Q: This site on a stress-response A/B barrel domain-containing protein from Paenibacillus mixes greasy strand residues with helices bearing both positive and negative charges. How does a minibinder cover the former while accommodating the latter?

Target: MVEHLVLFKLKETTTSDQRAEIVETLYTLASIEGIVEFSAGVNHSEEGKSNGFEVGMRIAFRDREALDAYLPSGQHQTTIGKIREHFADVIVLDYTH

Starting binder: NDDANLNPANIGNPAAERRLYRDVMRLLRYARRYARTGPNAARKMRLLARIRRVADRMKRAADAGDRRAYRRLYRALRRLIRLLERMGIIY

The two are predicted to dock like this:
């Protein structure tokens, strides 16, 4: 199984309503073929280790092939395109288990 | 490296091959909006041009029924799309 973890730092102009809309929009990715599990949410860590990243997303893909098909997919690009203007920075971590 | 992760069910299936071509063309239009400005724009735009050339060659290989060429180009395309992710263009 391949884990695709994405952390989003949002622009300071992003409102809490827009942040909630971002998470809701990310959940529309869950229907993409080859996704086994999906979650996204607002960071509530109090440890002081978040470096300003406010939204997390986890996608568990069946295999590497499913991740590789997701990356160029039209649904993926359309979904991210709706919300990408709010992003100040993005961290991606992919691992297989 | 990634030979174990290739899905041979996609190769030789005309509907899947046409869908992949359309998805890549859509990706290139989308990615240009984010690649042509900012750091490394010239390198990013050259990567998009290379992806286009590989996809066009894949379409010709599919039309000719040349599965061996299609399979080689499929692996090359996957590597180039992973470079888009590494360069922050898609995620």
């Amino acid at each position: 199984m391949v884990e695709h973890l994405v952390l989003f730092k949002l622009k300071e102009t992003t409102t809490s309503d827009q942040r909630a809309e971002i998470v809701e929009t990310l959940y529309t990715l869950a229907s993409i073929e080859g996704i086994v599990e999906f979650s996204a949410g607002v960071n509530h860590s109090e440890e002081g280790k978040s470096n300003g990243f406010e939204v997390g997303m986890r996608i568990a893909f069946r295999d590497r092939e499913a991740l590789d098909a997701y990356l160029p997919s039209g649904q993926h690009q359309t979904t991210i395109g709706k919300i990408r203007e709010h992003f100040a920075d993005v961290i991606v971590l992919d691992y297989t288990h | 490296n990634d030979d174990a992760n290739l899905n041979p069910a996609n190769i030789g299936n005309p509907a899947a091959e046409r869908r992949l071509y359309r998805d890549v063309m859509r990706l290139l239009r989308y990615a240009r909006r984010y690649a042509r400005t900012g750091p490394n724009a010239a390198r990013k735009m050259r990567l998009l041009a290379r992806i286009r050339r590989v996809a066009d060659r894949m379409k010709r290989a599919a039309d000719a029924g040349d599965r061996r060429a299609y399979r080689r180009l499929y692996r090359a395309l996957r590597r180039l799309i992973r470079l888009l992710e590494r360069m922050g263009i898609i995620y």

A: That takes a match in both shape and charge, which each mutant probes against the template, the best design so far. Every structure and outcome here is a computational prediction, with no laboratory measurement behind it.

Q: If Y91V were made at the binder's last residue, would predicted binding suffer?

A: Yes. Y91 lies against target F8, I80, R84, F87 and V90, hydrogen-bonding to R84 and, through its backbone, to H4. With valine, no reliable pose emerges, perhaps because it is too small to span that hydrophobic patch.

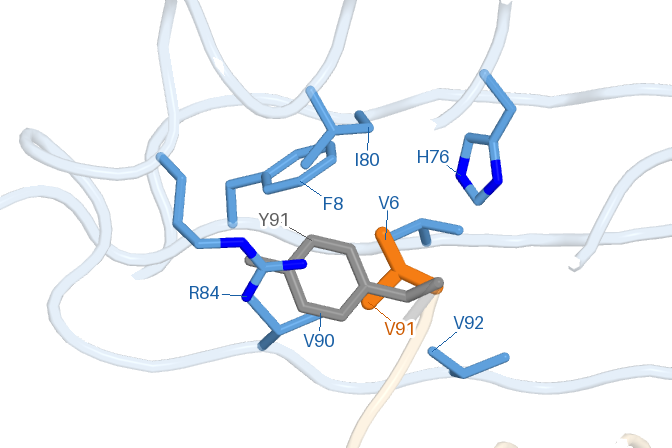
Y91V near target F8, I80 and V90, with the old side chain gray, the new orange and target residues blue. Dashes in these pictures mark polar contacts in a single prediction; the discussion ignores those that don't recur across predictions.

Q: Is Y91R predicted to harm or help the complex?

A: Harm. The binder shifts, and arginine retains only target V90, adding a backbone hydrogen bond to H76. Binder D23 gains contacts while Y30, Y34 and I89 lose theirs. Length apparently cannot replace the aromatic ring.

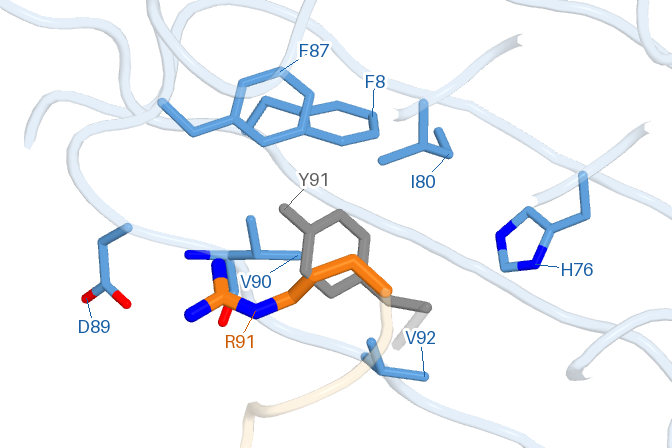
Y91R near target F8, H76 and V90.

Q: Does G88D, in the same tail, enhance modelled binding?

A: No, it reduces it sharply. The G88 backbone hydrogen-bonds to target R84, and the mutant has no dependable placement. The tail may need a bend that glycine makes easily.

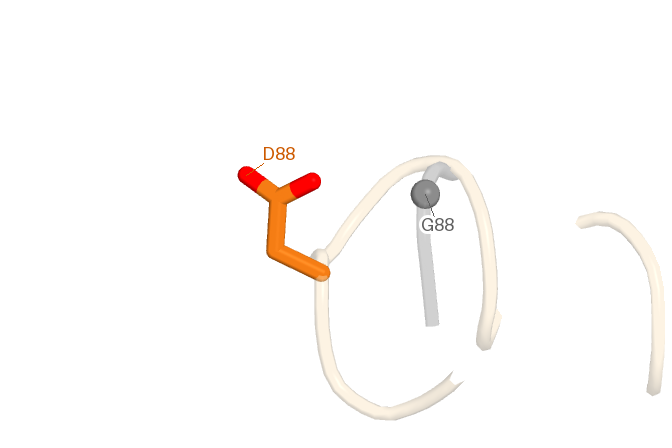
G88D, with no target residue close enough to draw.

Q: If we make Y34R, I89W and Y91K, do we lose predicted affinity?

A: Yes, a great deal, and the pose becomes uncertain. Y34 in helix 1 and the tail's I89 and Y91 all touch target R84. Two new positive charges might repel it, but the mutations cannot be judged separately.

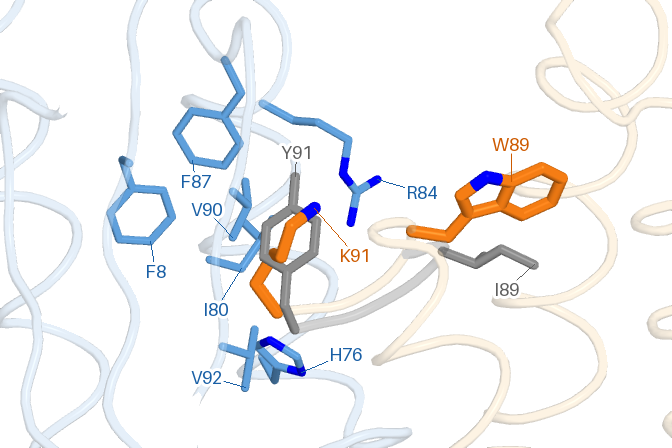
Y91K and I89W near target F8, R84 and F87.

Q: Would L27E, R82V and E85S hurt computed binding?

A: Yes, badly, leaving no convincing complex. L27 in helix 1 rests on target P72 and Q77. In helix 3, R82 forms a salt bridge with target D68, and E85 leans on target L71. Any of these could matter.

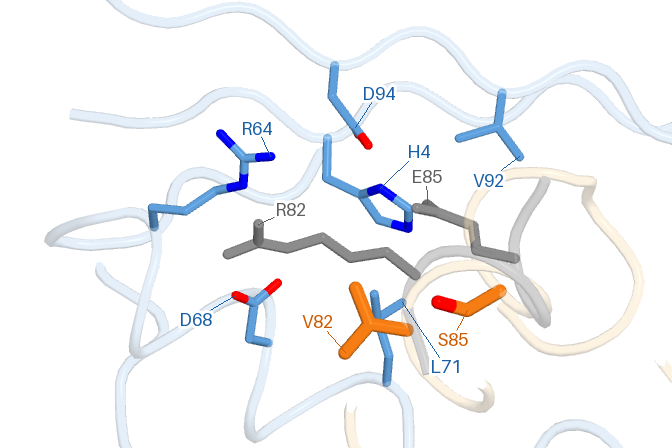
E85S and R82V near target D68, L71 and D94.

Q: Is L27Q alone expected to be harmful or helpful?

A: Very harmful, with no trustworthy pose. Glutamine puts a polar amide where leucine meets the ring of target P72, which suggests that this spot wants nonpolar packing.

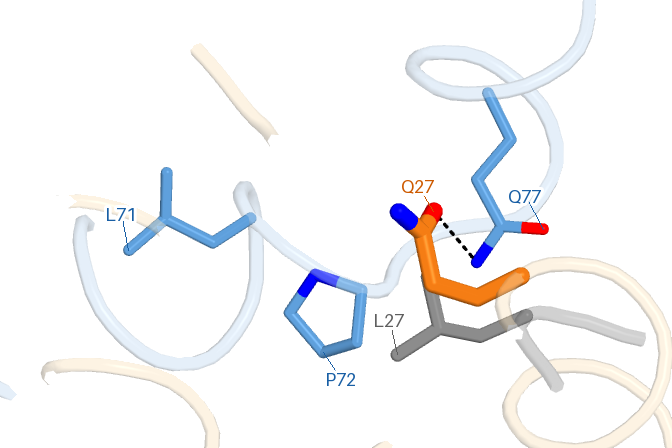
L27Q near target L71, P72 and Q77.

Q: Do L6K, R78Y and R82Q improve predicted binding?

A: No, they reduce it, and the placement is unclear. L6, in the opening loop, has no lasting contact. In helix 3, R78 pairs with target E65 and D68, and R82 with D68, so losing both charges is a plausible cause.

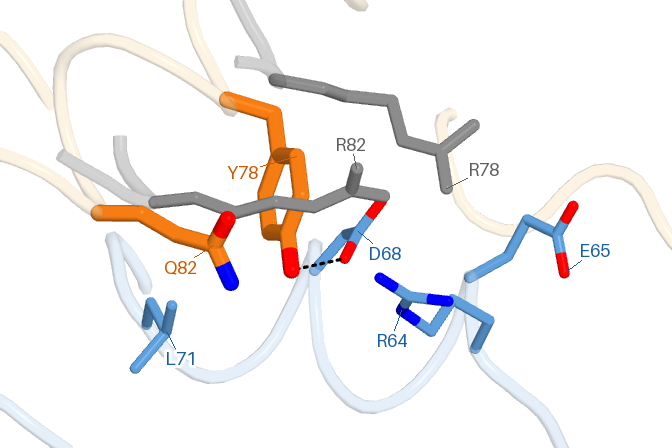
R78Y and R82Q near target R64, E65 and D68.

Q: With E85R, I90V and Y91F, does modelled affinity fall?

A: Yes, steeply, and no firm pose remains. Binder E85 and I90 both touch target L71, while Y91 hydrogen-bonds to target R84. A charge reverses, a side chain shrinks and a hydroxyl disappears together, so the cause is unresolved.

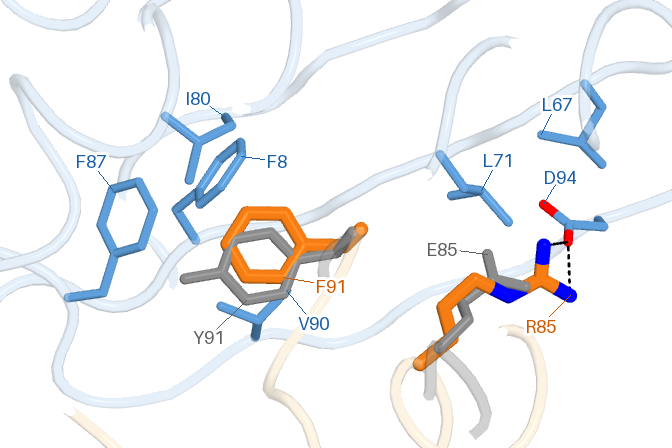
Y91F and E85R near target F8, L71 and D94.

Q: Would predicted binding suffer from L27I, Y34H and I90T?

A: Yes, greatly, with the pose left in doubt. The original residues cover target P72 and Q77, R84, and L71, respectively. Reshaping one and making two smaller and more polar may loosen the fit.

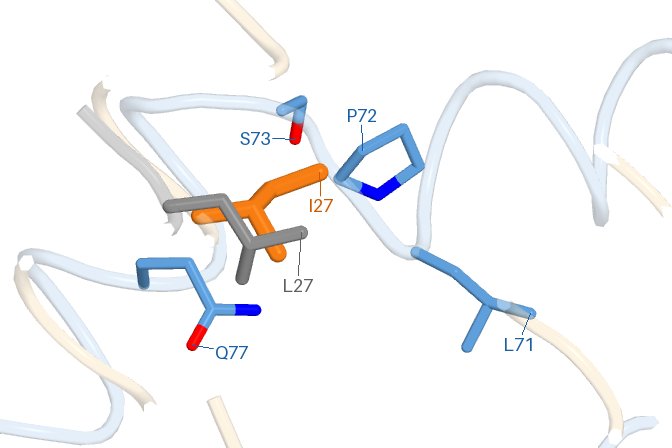
L27I, laid onto the template's pose, near target P72 and Q77.

Q: Are L27I, R78L and I81Q harmful or helpful in the prediction?

A: Strongly harmful, and no clear complex emerges. Binder I81 sits on target L71 and P72, near where L27 lands. Disturbing that nonpolar cluster could be costly, as could removing R78's salt bridges.

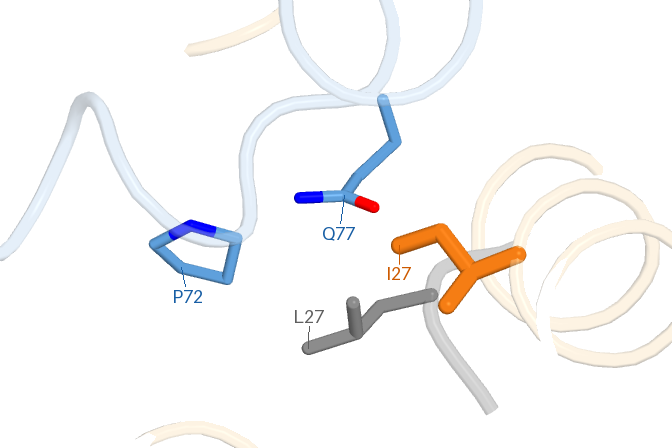
L27I near target P72 and Q77.

Q: Does N5V, in the opening loop, enhance computed binding?

A: No, it is about unchanged, and the template stays. N5 touches target R64, whereas valine has no persistent partner, so that contact seems dispensable.

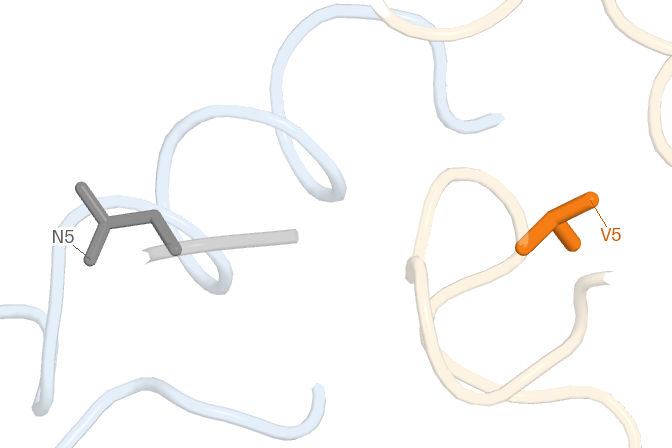
N5V, with the old binder laid onto the new pose and no target residue close enough to draw.

Q: If we make E85R alone, do we lose predicted affinity?

A: Yes, heavily, and the pose is unreliable. E85 lies on target L71 near the like-charged D94, so a positive charge might look attractive. The contacts do not explain the loss, though arginine may fit poorly here.

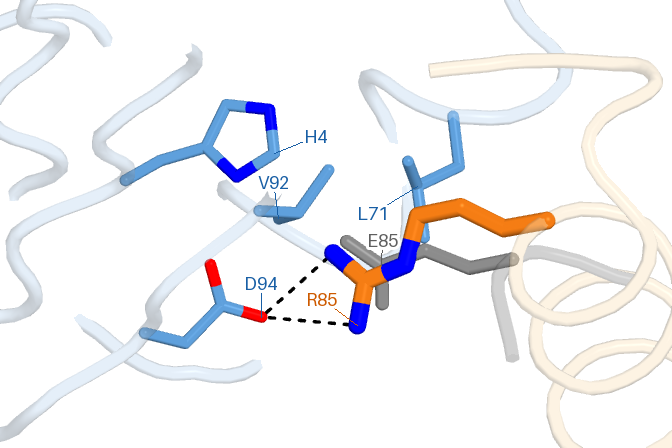
E85R near target H4, L71 and D94.

Q: If A55L were made in helix 2, would modelled binding suffer?

A: No, it would improve, and this mutant becomes the template. Neither residue has a steady target contact. In helix 1, however, D23 gains hydrogen bonds with target G74 and Q77, and R26 takes over from Y30 against Q77. Leucine may act indirectly, by adjusting how the binder's helices pack.

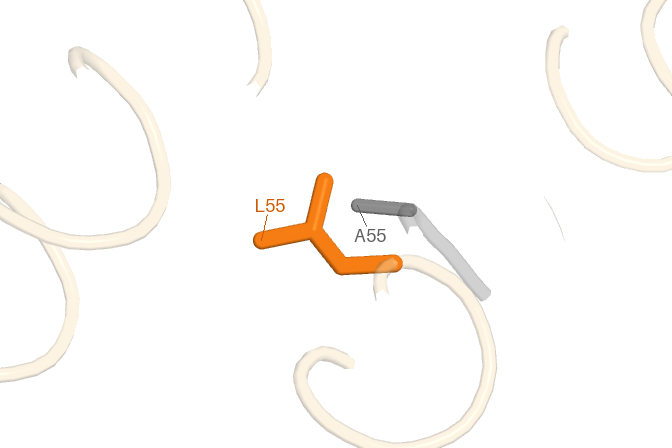
A55L, with no target residue close enough to draw.

Q: Are V24P, L27G and I90N predicted to harm or help?

A: To harm severely, leaving no credible pose. Binder V24 grazes target P72, L27 covers P72 and Q77, and I90 meets L71. Proline and glycine could destabilize helix 1, and nonpolar surface is lost too.

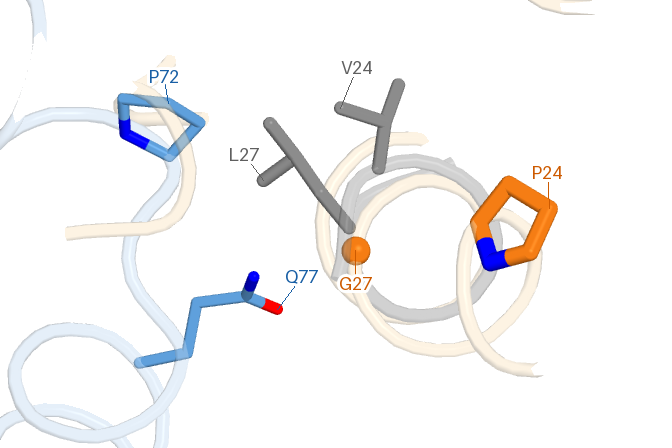
L27G and V24P, laid onto the template's pose, near target P72 and Q77.

Q: Does D23K enhance predicted binding?

A: No, it reduces it. D23 nestles against target S73 and hydrogen-bonds with Q77 and the G74 backbone, while lysine only brushes P72. Binder R26 and L27 also lose Q77, though Y30 regains it. A short hydrogen-bond acceptor probably suits this loop better.

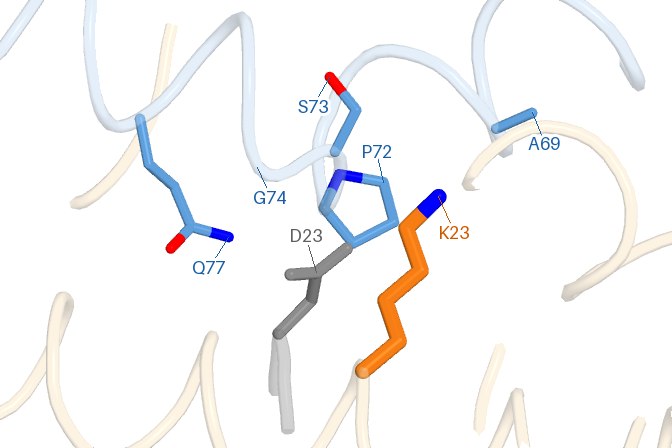
D23K near target P72, S73, G74 and Q77.

Q: If we make R82N, does computed affinity drop?

A: Yes. The salt bridge to target D68 becomes a hydrogen bond, and packing on target R64 disappears. Escaping R64's like charge and gaining a contact between binder P8 and target E65 apparently do not compensate.

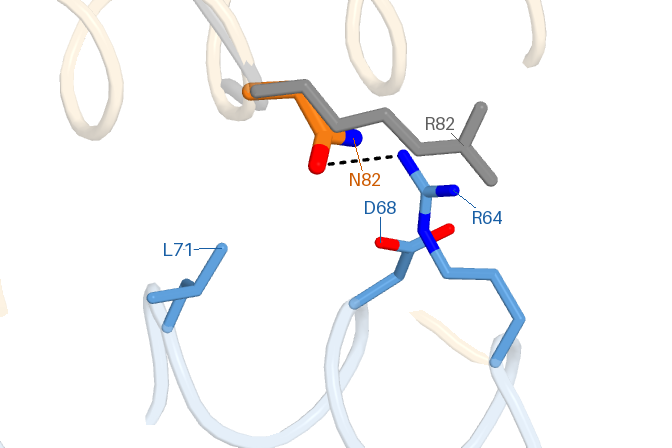
R82N near target R64, D68 and L71.

Q: Would R78K hurt predicted binding?

A: Yes. In this template R78 pairs with target D68. Lysine keeps that bridge and adds one to target E65, while binder E85 gains a hydrogen bond to target H4. These contacts do not account for the decline, but charge alone seems insufficient.

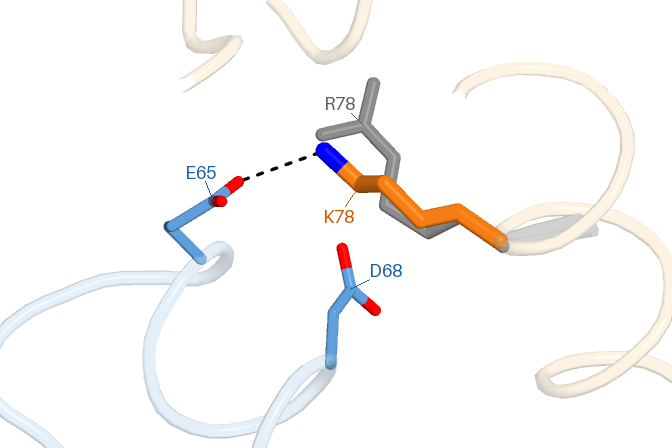
R78K near target E65 and D68.

Q: Are N5D, L6G and R60A harmful or helpful to the modelled complex?

A: Very helpful, and all three are kept. L6 only skims target E65, and neither N5, helix 2's R60 nor any replacement has a steady contact. The effect may come through the binder's own conformation, and no single mutation can be credited.

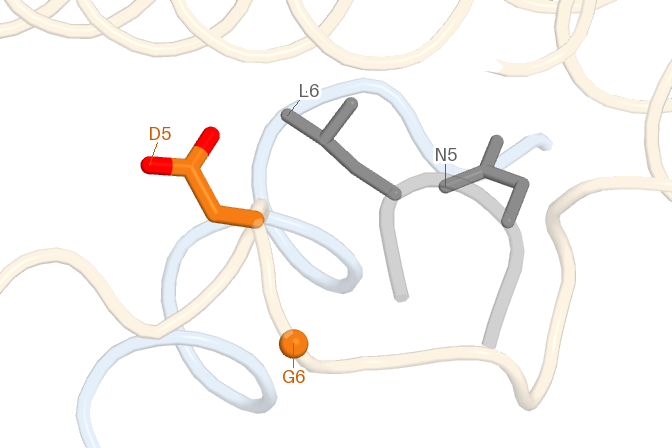
N5D and L6G, with the old binder laid onto the new pose and no target residue close enough to draw.

Q: Which design comes out best overall?

A: That last mutant, carrying N5D, L6G, A55L and R60A. Its interface is confidently modelled, and it is predicted to bind far better than the start.

Final binder: NDDADGNPANIGNPAAERRLYRDVMRLLRYARRYARTGPNAARKMRLLARIRRVLDRMKAAADAGDRRAYRRLYRALRRLIRLLERMGIIY

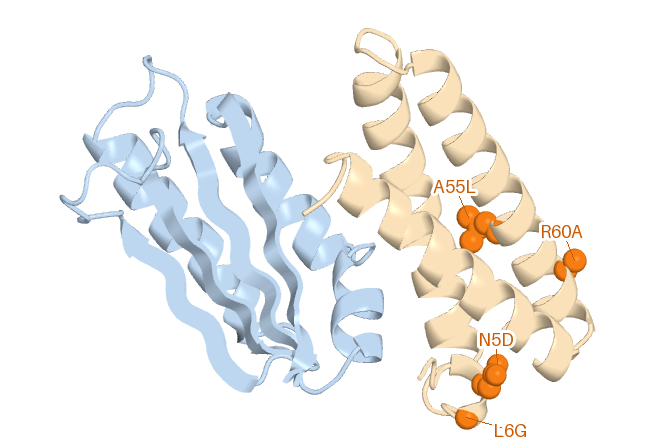
The final complex, with the target pale blue, the binder pale orange and side chains that differ from the start as orange spheres.

Q: What does this target want from a binder?

A: The predictions favor aromatic Y91 against target F8, I80, F87 and V90, with glycine at binder position 88. They favor nonpolar L27 on target P72 and Q77, and retain I81 and I90 on target L71, though those two change only in combinations. Binder D23 and R26 supply hydrogen bonds around target G74, Q77 and T78, while arginines at binder positions 78 and 82 pair with target D68.

They disfavor valine or arginine at binder position 91, aspartate at 88, glutamine at 27, lysine at 23 or 78, asparagine at 82 and arginine at 85, however inviting the nearby charge looks. The predicted gains come from preserving this contact surface and changing positions with little or no direct target contact.